The target is flavodoxin from Candidatus Thermoplasmatota.

Target sequence: MRILIIYASIHHGNTEKIARAIADEMGADIVKARDVDVEKIKEYDVIGFGSGIYFFKHHKSILNLVDKLPETAKDAFIFSTKGGTPDFINHRALRKKLLSKGFRILSEFSCKGYDTYGILRLIGGINKGKPGVKEIEKAREFARKLKEMLS

Starting minibinder sequence: SRRARRLRRELRRKERRAARLFRRLVEEGEEVSEEMYELFEEREEILRELLAEEDTEEVRRKARFLYSFFISV

In silico complex, binder last:
């Protein structure tokens, strides 16, 4: 069984830290959304999708990539780094797109990430220091549970 | 100051409107409306003005709350 993790992470590396922890735990390949070869996606049985949350949605590079995918019967999981909004809102757009492509969504994960967007940089940001050790361990636990589901 | 009090009143009005829109987004499964984006930008500008005029912990808390709804990647 082959697992691919696709992520987008730009400013603070929040999502990259989470993506790498999950990949290490699962023995998955990892690639940035902008670097995905759509033809090679058929080689994988399970695909993880993750990014930071921007205006209640995953980053556009993740959303646009899923729009380009052919219909499939593969398994997926969703992850994010976020401010304060709940996953049922933040993951709604990506969940909808994945289901429309025939993915079965196995599980979802999120944790808080450091954010200095806009005027936040004038007051020191929010969630400074996150994802930290605690958040990384939660990501590894999520990955272990996914492995159990897949065994 | 008088200006700061006026800005705080305006901010409260926009916060209430945004809360009503957010409640509908939650309950009805709608995507974020154009009005929600406009209210975010307006509140951000008011908070920038308030930080410049009266940088208080109350203003800082409101700024943090405004951004708790998203993170830049």
């Amino acid at each position: 069984m082959r697992i691919l993790i696709i992520y987008a992470s730009i400013h603070h590396g929040n999502t990259e830290k989470i993506a790498r922890a999950i990949a290490d735990e699962m023995g998955a390949d990892i690639v940035k959304a902008r670097d995905v070869d759509v033809e090679k996606i058929k080689e994988y049985d399970v695909i993880g999708f993750g990014s930071g949350i921007y205006f209640f949605k995953h980053h556009k590079s993740i959303l646009n990539l899923v729009d380009k995918l052919p219909e499939t019967a593969k398994d997926a999981f969703i992850f994010s780094t976020k401010g304060g909004t709940p996953d049922f809102i933040n993951h709604r757009a990506l969940r909808k797109k994945l289901l429309s492509k025939g993915f079965r969504i196995l599980s979802e994960f999120s944790c808080k990430g450091y954010d200095t967007y806009g005027i936040l940089r004038l007051i020191g940001g929010i969630n400074k220091g996150k994802p930290g050790v605690k958040e990384i361990e939660k990501a590894r636990e999520f990955a272990r549970k996914l492995k159990e589901m897949l065994s | 100051s008088r200006r700061a009090r006026r800005l705080r009143r305006e901010l409260r009005r926009k916060e209430r409107r945004a809360a009503r829109l957010f409640r509908r987004l939650v309950e009805e499964g709608e995507e974020v409306s154009e009005e929600m984006y406009e209210l975010f930008e307006e509140r951000e500008e008011i908070l920038r003005e308030l930080l410049a005029e009266e940088d208080t912990e109350e203003v800082r808390r409101k700024a943090r709350f405004l951004y708790s709804f998203f993170i830049s990647v």

Every structure and binding outcome here comes from prediction, and none has been measured.

The first variant is built from the starting design with two loop swaps, G29N and E31R. It is predicted to be the weaker binder. Originally, G29 only grazes the target's R92, and E31 has no lasting partner. The variant cannot be placed on the target with confidence, so there are no new contacts to interpret, and neither swap can be singled out. The starting design remains the running best.

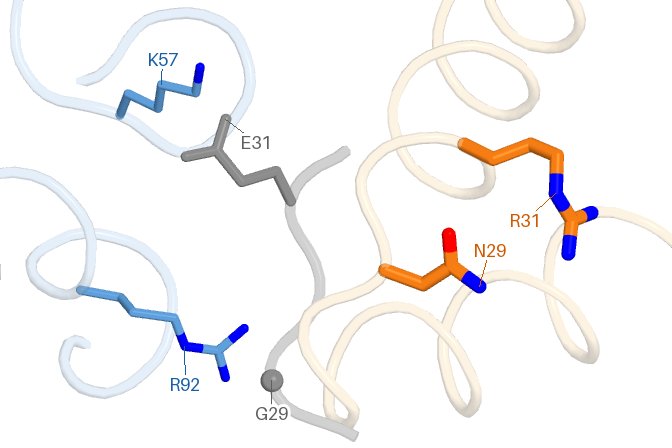
G29N and E31R, laid onto the starting design's pose near target K57 and R92, with old side chains gray, new ones orange and target residues blue. Dashes in these pictures mark polar contacts in a single prediction; the text counts only contacts that most of the models share.

The thing to know about V73P is that it leaves the predicted interaction about the same. At the binder's C-terminus, valine touches the target's I10 and G52 and shares a backbone hydrogen bond with H11. Proline, which has no backbone NH to donate, instead meets target H11, Y54 and D115 and hydrogen-bonds through its backbone to N14. This looks like an even trade, and valine stays.

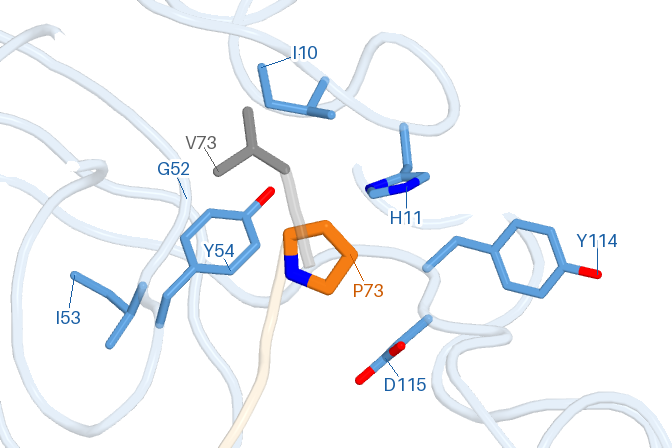
V73P with target I10, H11, G52, Y54 and D115.

Taken on its own, A63I appears to favor binding in the prediction. Alanine, in the binder's third helix, hardly reaches the target's I119, L120 and I123. Isoleucine settles against them, and the binder's L51 gains contact with target L122. A larger aliphatic side chain probably fills space that alanine leaves open on this hydrophobic patch. The variant becomes the running best.

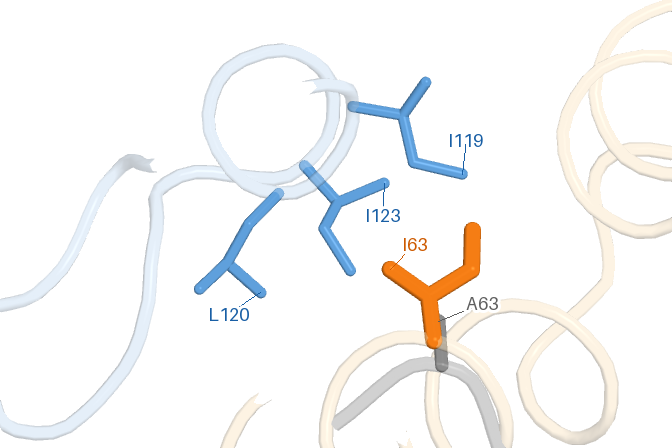
A63I with target I119, L120 and I123.

V73P, now made alongside I63, has little effect on predicted binding. In this model valine touches the target's H11 and Y54, while proline keeps only Y54. The shifting contacts suggest a loosely seated terminus. The swap is not kept.

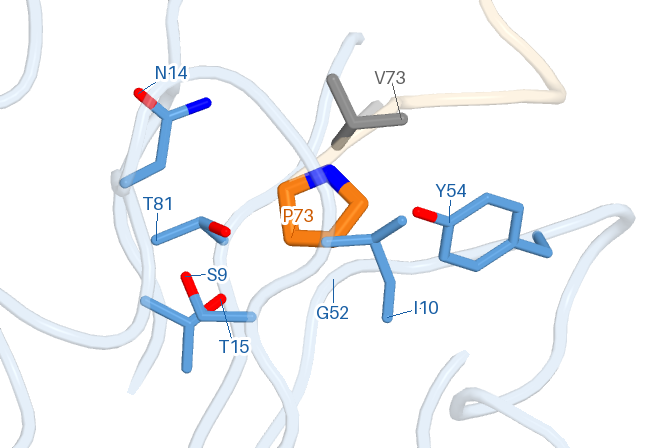
V73P with target I10, N14, G52 and Y54.

The Y37I variant is built from the running best and is predicted to bind about equally well. Tyrosine and isoleucine both rest against the target's F55 from the second helix, and the binder's neighboring M36 picks up target F56. An aromatic ring seems unnecessary for this contact. Y37 stays.

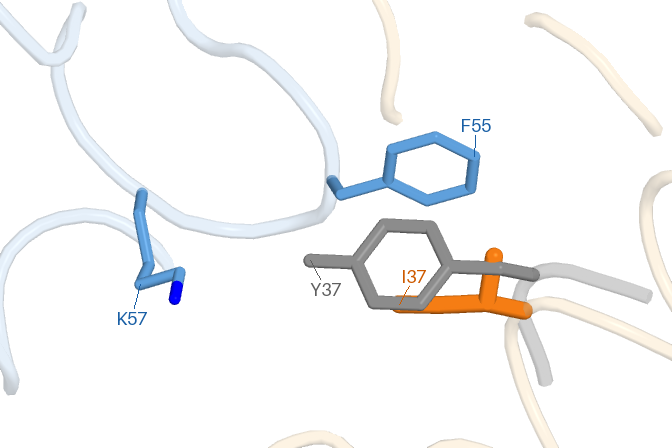
Y37I with target F55 and K57.

Made together, E31D, M36A and Y37R strengthen the predicted interaction. Glutamate 31 only brushes the target's K57, whereas the shorter aspartate forms a salt bridge with it. Methionine 36 skims target F56, while alanine nestles against both F55 and F56, and arginine 37 preserves the F55 contact.

The binder's S33 also gains a hydrogen bond to the target's F55 backbone and touches K57, although the first helix loses contact with target T85 and F88. The start of the second helix may be seating more closely, but this variant cannot divide the credit. All three swaps enter the running best.

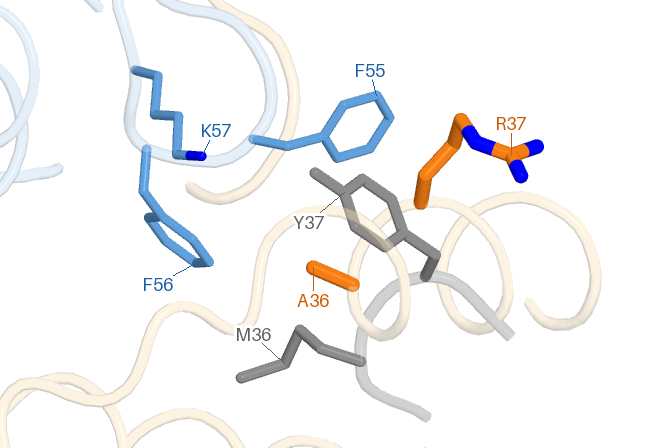
M36A and Y37R with target F55, F56 and K57.

As a group, L21Y, Y67Q and F69L appear to disfavor binding in the model. Position 21 remains at the fringe of the target's F56, and position 69 still touches target T85. The larger change is at 67. Tyrosine lies along target Y117 through L120 and hydrogen-bonds to the I119 backbone, whereas glutamine bonds to the Y117 backbone and lies only against L120. Losing the ring's broad surface is a plausible cause, though it is not isolated. None of the swaps is kept.

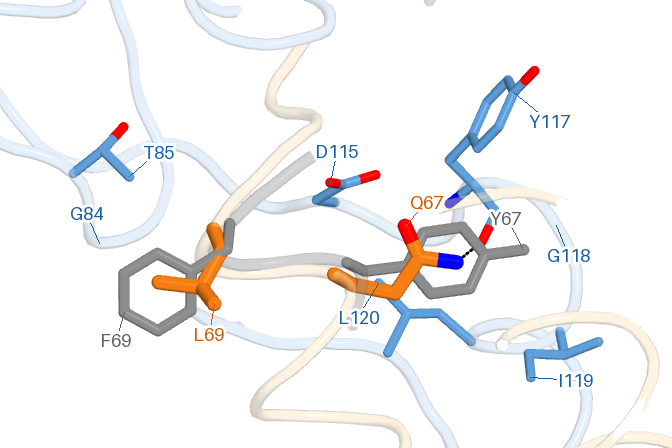
Y67Q and F69L with target T85, Y117, I119 and L120.

F69Y together with V73P improves predicted binding. Tyrosine 69 keeps phenylalanine's contact with the target's T85 and extends to G84. Proline 73 retains valine's contacts with target H11, Y54 and D115 and its backbone bond to N14, gives up a bond to T81, and adds Y117. Proline alone was neutral in earlier backgrounds, which hints at a role for tyrosine, but the gain may depend on the combination. Both join the running best.

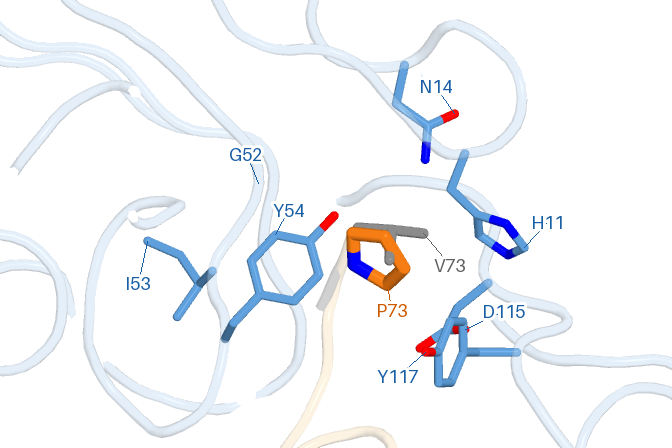
V73P with target H11, N14, Y54, D115 and Y117.

The variant carrying F22M and F70W is predicted to be neither stronger nor weaker. In the first helix, methionine 22 keeps the target's F56 but loses I89. Tryptophan 70 keeps the backbone hydrogen bond with target F55 and the contact with F56, though it no longer leans on F55. The binder's Y69 gains a backbone bond to target T85, which may offset these losses. Both phenylalanines stay.

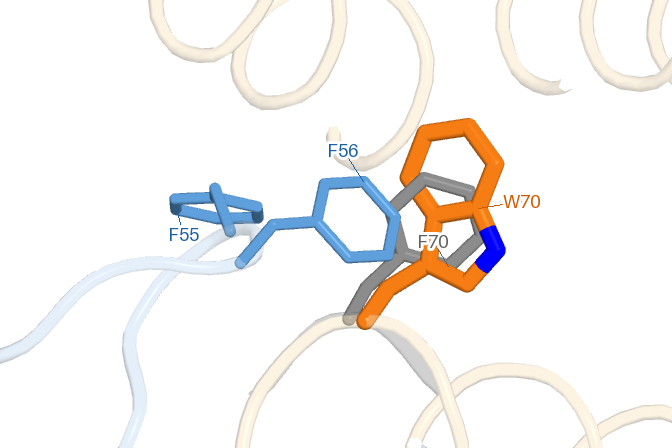
F70W with target F55 and F56.

The thing to know about L25I is that it leaves predicted binding essentially unchanged. Either isomer touches the target's F56 and I89 and hydrogen-bonds through its backbone to R92. This hydrophobic site seems indifferent to where the side chain branches. Leucine is retained.

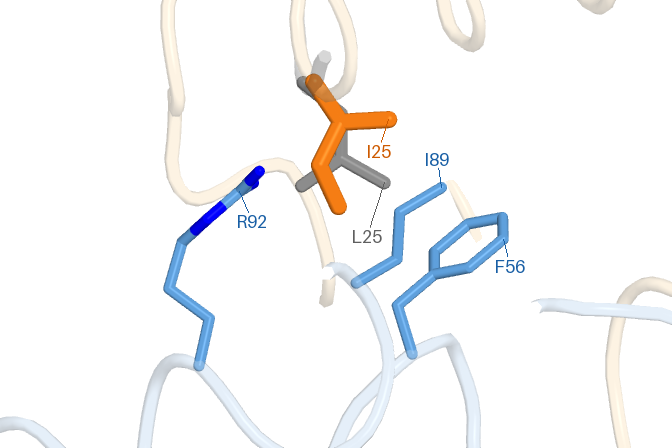
L25I with target F56, I89 and R92.

Taken together, the reversions D31E and R37Y appear to disfavor binding strongly in the prediction. Glutamate loses aspartate's salt bridge to the target's K57 and finds no stable partner, while tyrosine touches target F55 just as arginine does. The binder's S33 loses its hold on target F55 and K57, and A36 loses F56. Glutamate has the same charge as aspartate, so its extra methylene may misplace the carboxylate, although the swap at 37 could also contribute. D31 and R37 stay.

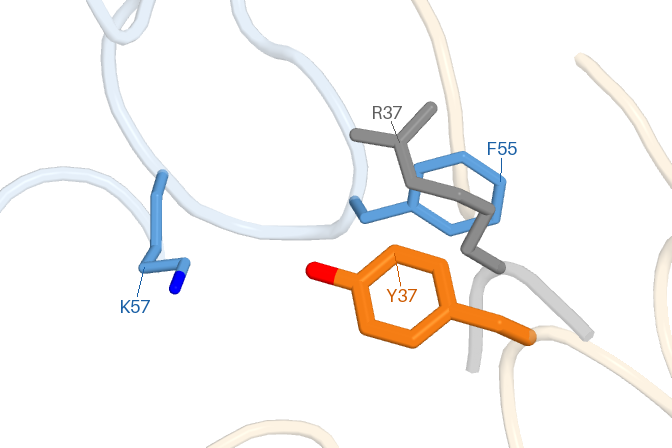
R37Y with target F55 and K57.

D31Y greatly weakens predicted binding. Tyrosine lies against the target's K57 and A93 but cannot replace the salt bridge. The binder's V32 loses target F56, and S33 again loses F55 and K57. A new bond from the binder's S72 to the target's K82 backbone evidently does not compensate. This single swap shows that position 31 matters, probably because aspartate anchors the loop and holds its neighbors in place. Aspartate is retained.

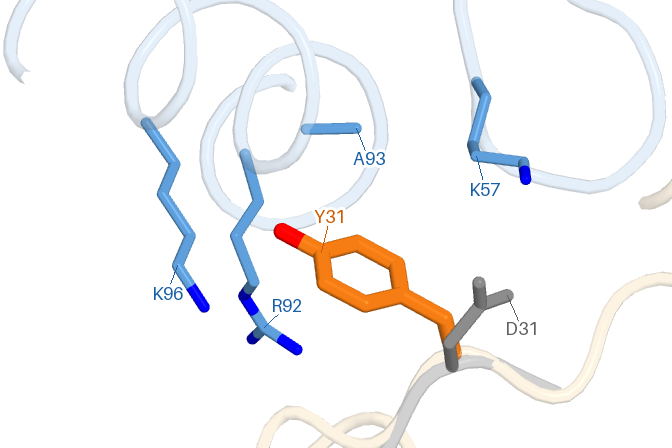
D31Y with target K57, R92, A93 and K96.

The I63A variant, built from the running best, is the weaker binder by prediction. Alanine again falls short of the target's I119, L120 and I123, which isoleucine covers, and the binder's L51 loses target L122. This mirrors the earlier gain and supports the idea that the patch needs filling. I63 stays.

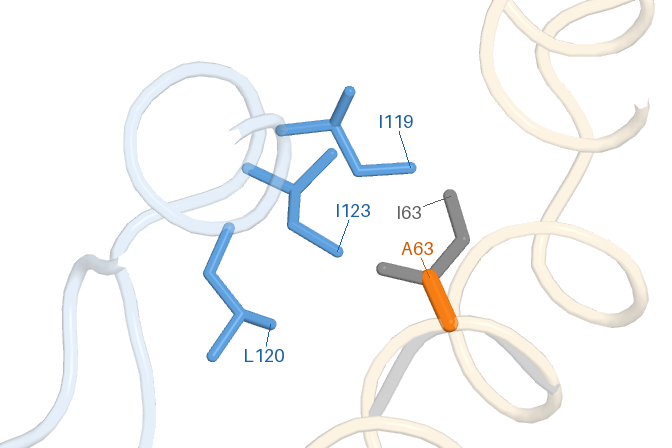
I63A with target I119, L120 and I123.

The pair F40L and F70Y leaves the predicted interaction about where it was. Leucine 40, like phenylalanine, touches the target's F55. Tyrosine 70 keeps both its contact and its backbone bond with F55 but loses target F56. Elsewhere, the binder's E44 and S72 gain bonds to the target backbone at I119 and K82, respectively, while S33 loses target K57. The changes seem to balance, and neither swap is adopted.

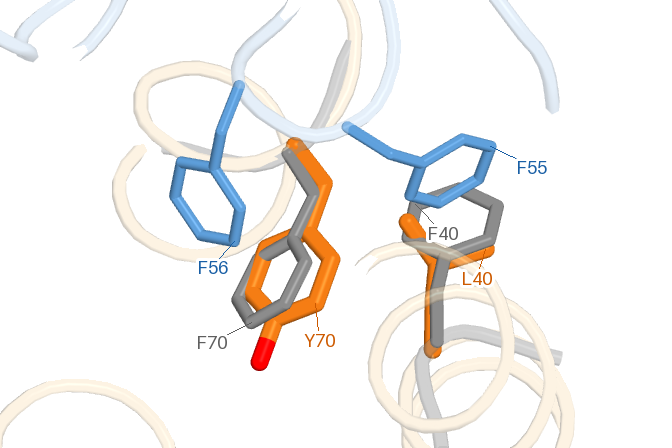
F40L and F70Y with target F55 and F56.

Taken on its own, L21A appears to disfavor binding in the model. Leucine only grazes the target's F56, and alanine has no persistent target contact. So small a change hardly explains the result. Leucine may help support the binder's own helices, but that is conjecture. L21 stays.

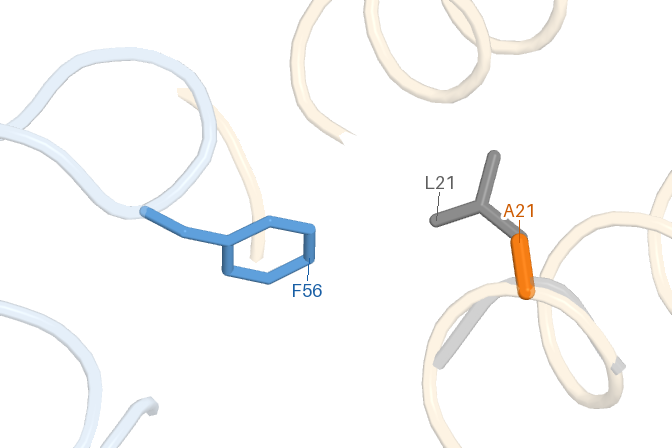
L21A with target F56.

F22L, Y69L and F70E together have little effect on predicted binding. Leucine 22 keeps the target's F56 without I89, leucine 69 keeps target T85 without G84, and the binder's V32 loses F56. Glutamate 70, despite its charge, still lies against target F55 and F56 and preserves the backbone bond with F55. That bond survives every swap at 70, suggesting that the main chain matters more there than the ring. The running best is unchanged.

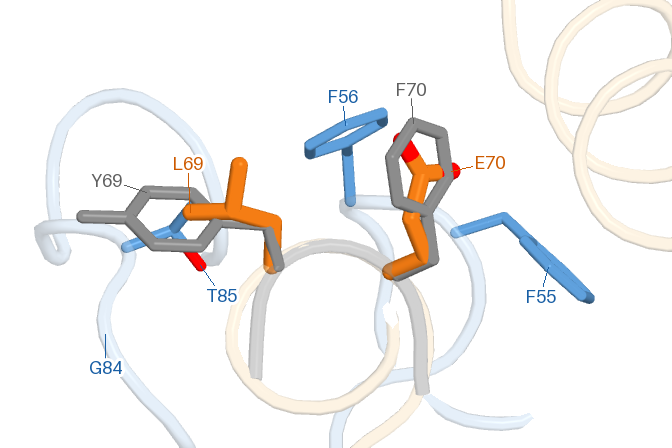
Y69L and F70E with target F55, F56, G84 and T85.

The I71L variant is built from the running best and is predicted to be the stronger binder. In the binder's C-terminal loop, both residues sit among the target's Y54, F55 and Y117. The binder's Y67 gains a hydrogen bond to the target's Y117 backbone and loses contact with G118. Leucine branches farther from the main chain and may fit these rings more comfortably, though the unchanged partners leave the reason uncertain. This becomes the running best.

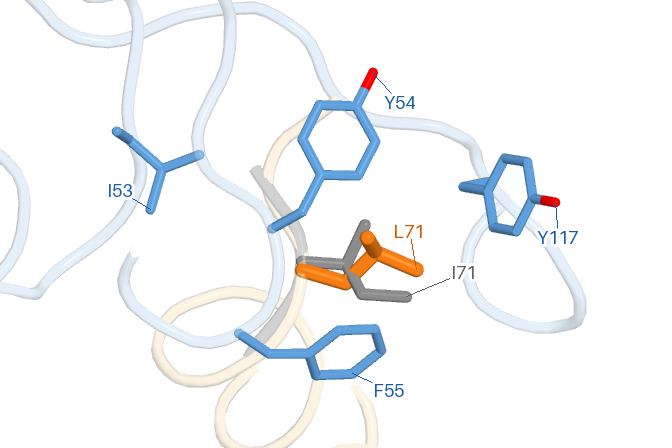
I71L with target Y54, F55 and Y117.

The combination of F22L, R60Q and I63L sharply weakens the predicted interaction. Leucine 22 loses the target's I89, as does the binder's V26. Glutamine 60 keeps arginine's contact with target I123, and leucine 63 keeps isoleucine's with I119, L120 and I123. However, the binder's Y67 loses both its contact and its hydrogen bond with target I119, while R64 newly engages target I123. F22L was tolerated in another combination, so a shift of the third helix is a plausible cause, but no swap is isolated. None is kept.

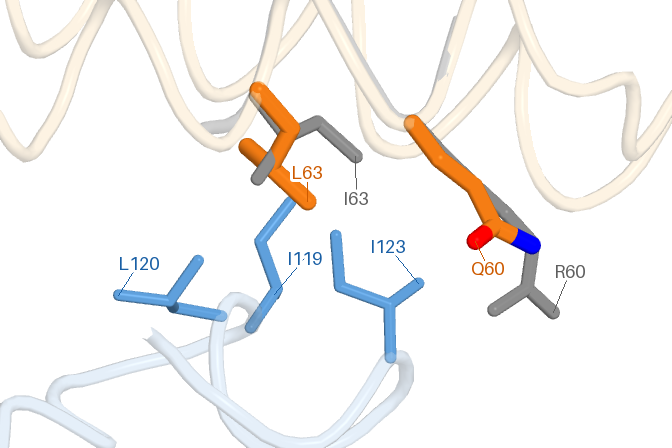
R60Q and I63L with target I119, L120 and I123.

The best design overall is the I71L variant, which also carries E31D, M36A, Y37R, A63I, F69Y and V73P. It has a confidently modelled interface and is predicted to bind far better than the start.

Final sequence: SRRARRLRRELRRKERRAARLFRRLVEEGEDVSEEARELFEEREEILRELLAEEDTEEVRRKIRFLYSYFLSP

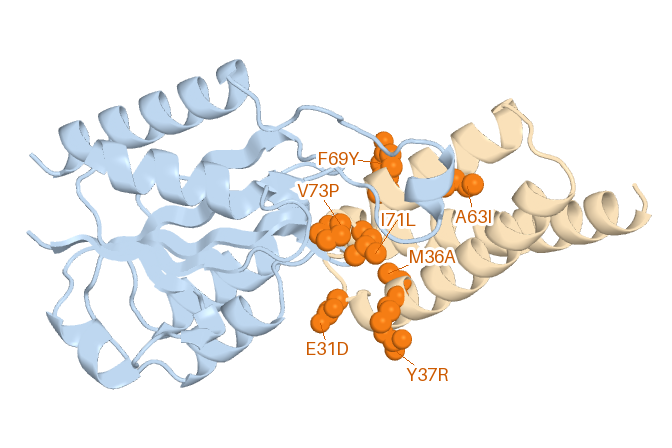
The final complex, with the target pale blue, the binder pale orange and side chains that differ from the start as orange spheres.

The predictions favor a binder that covers the hydrophobic patches of this target and anchors itself beside them. Against target I119, L120 and I123, they favor isoleucine at binder position 63, with Y67 lying alongside and hydrogen-bonding to the target backbone. Among target Y54, F55 and Y117, they prefer leucine to isoleucine at 71. Beside target K57, they favor a short acidic residue, D31, which seems to help the binder's S33 and A36 sit against target F55 and F56.

Binder positions 22, 25, 37, 40, 69, 70 and 73 also contribute contacts but tolerate some substitution, and at 70 the backbone hydrogen bond is the constant feature. A36, R37, Y69 and P73 are favored only as parts of combinations. The predictions argue against alanine at 21 or 63 and tyrosine at 31. Glutamate or arginine at 31, glutamine at 67, and the pairing of Q60 with L63 also call for caution, although each was introduced in company with other swaps.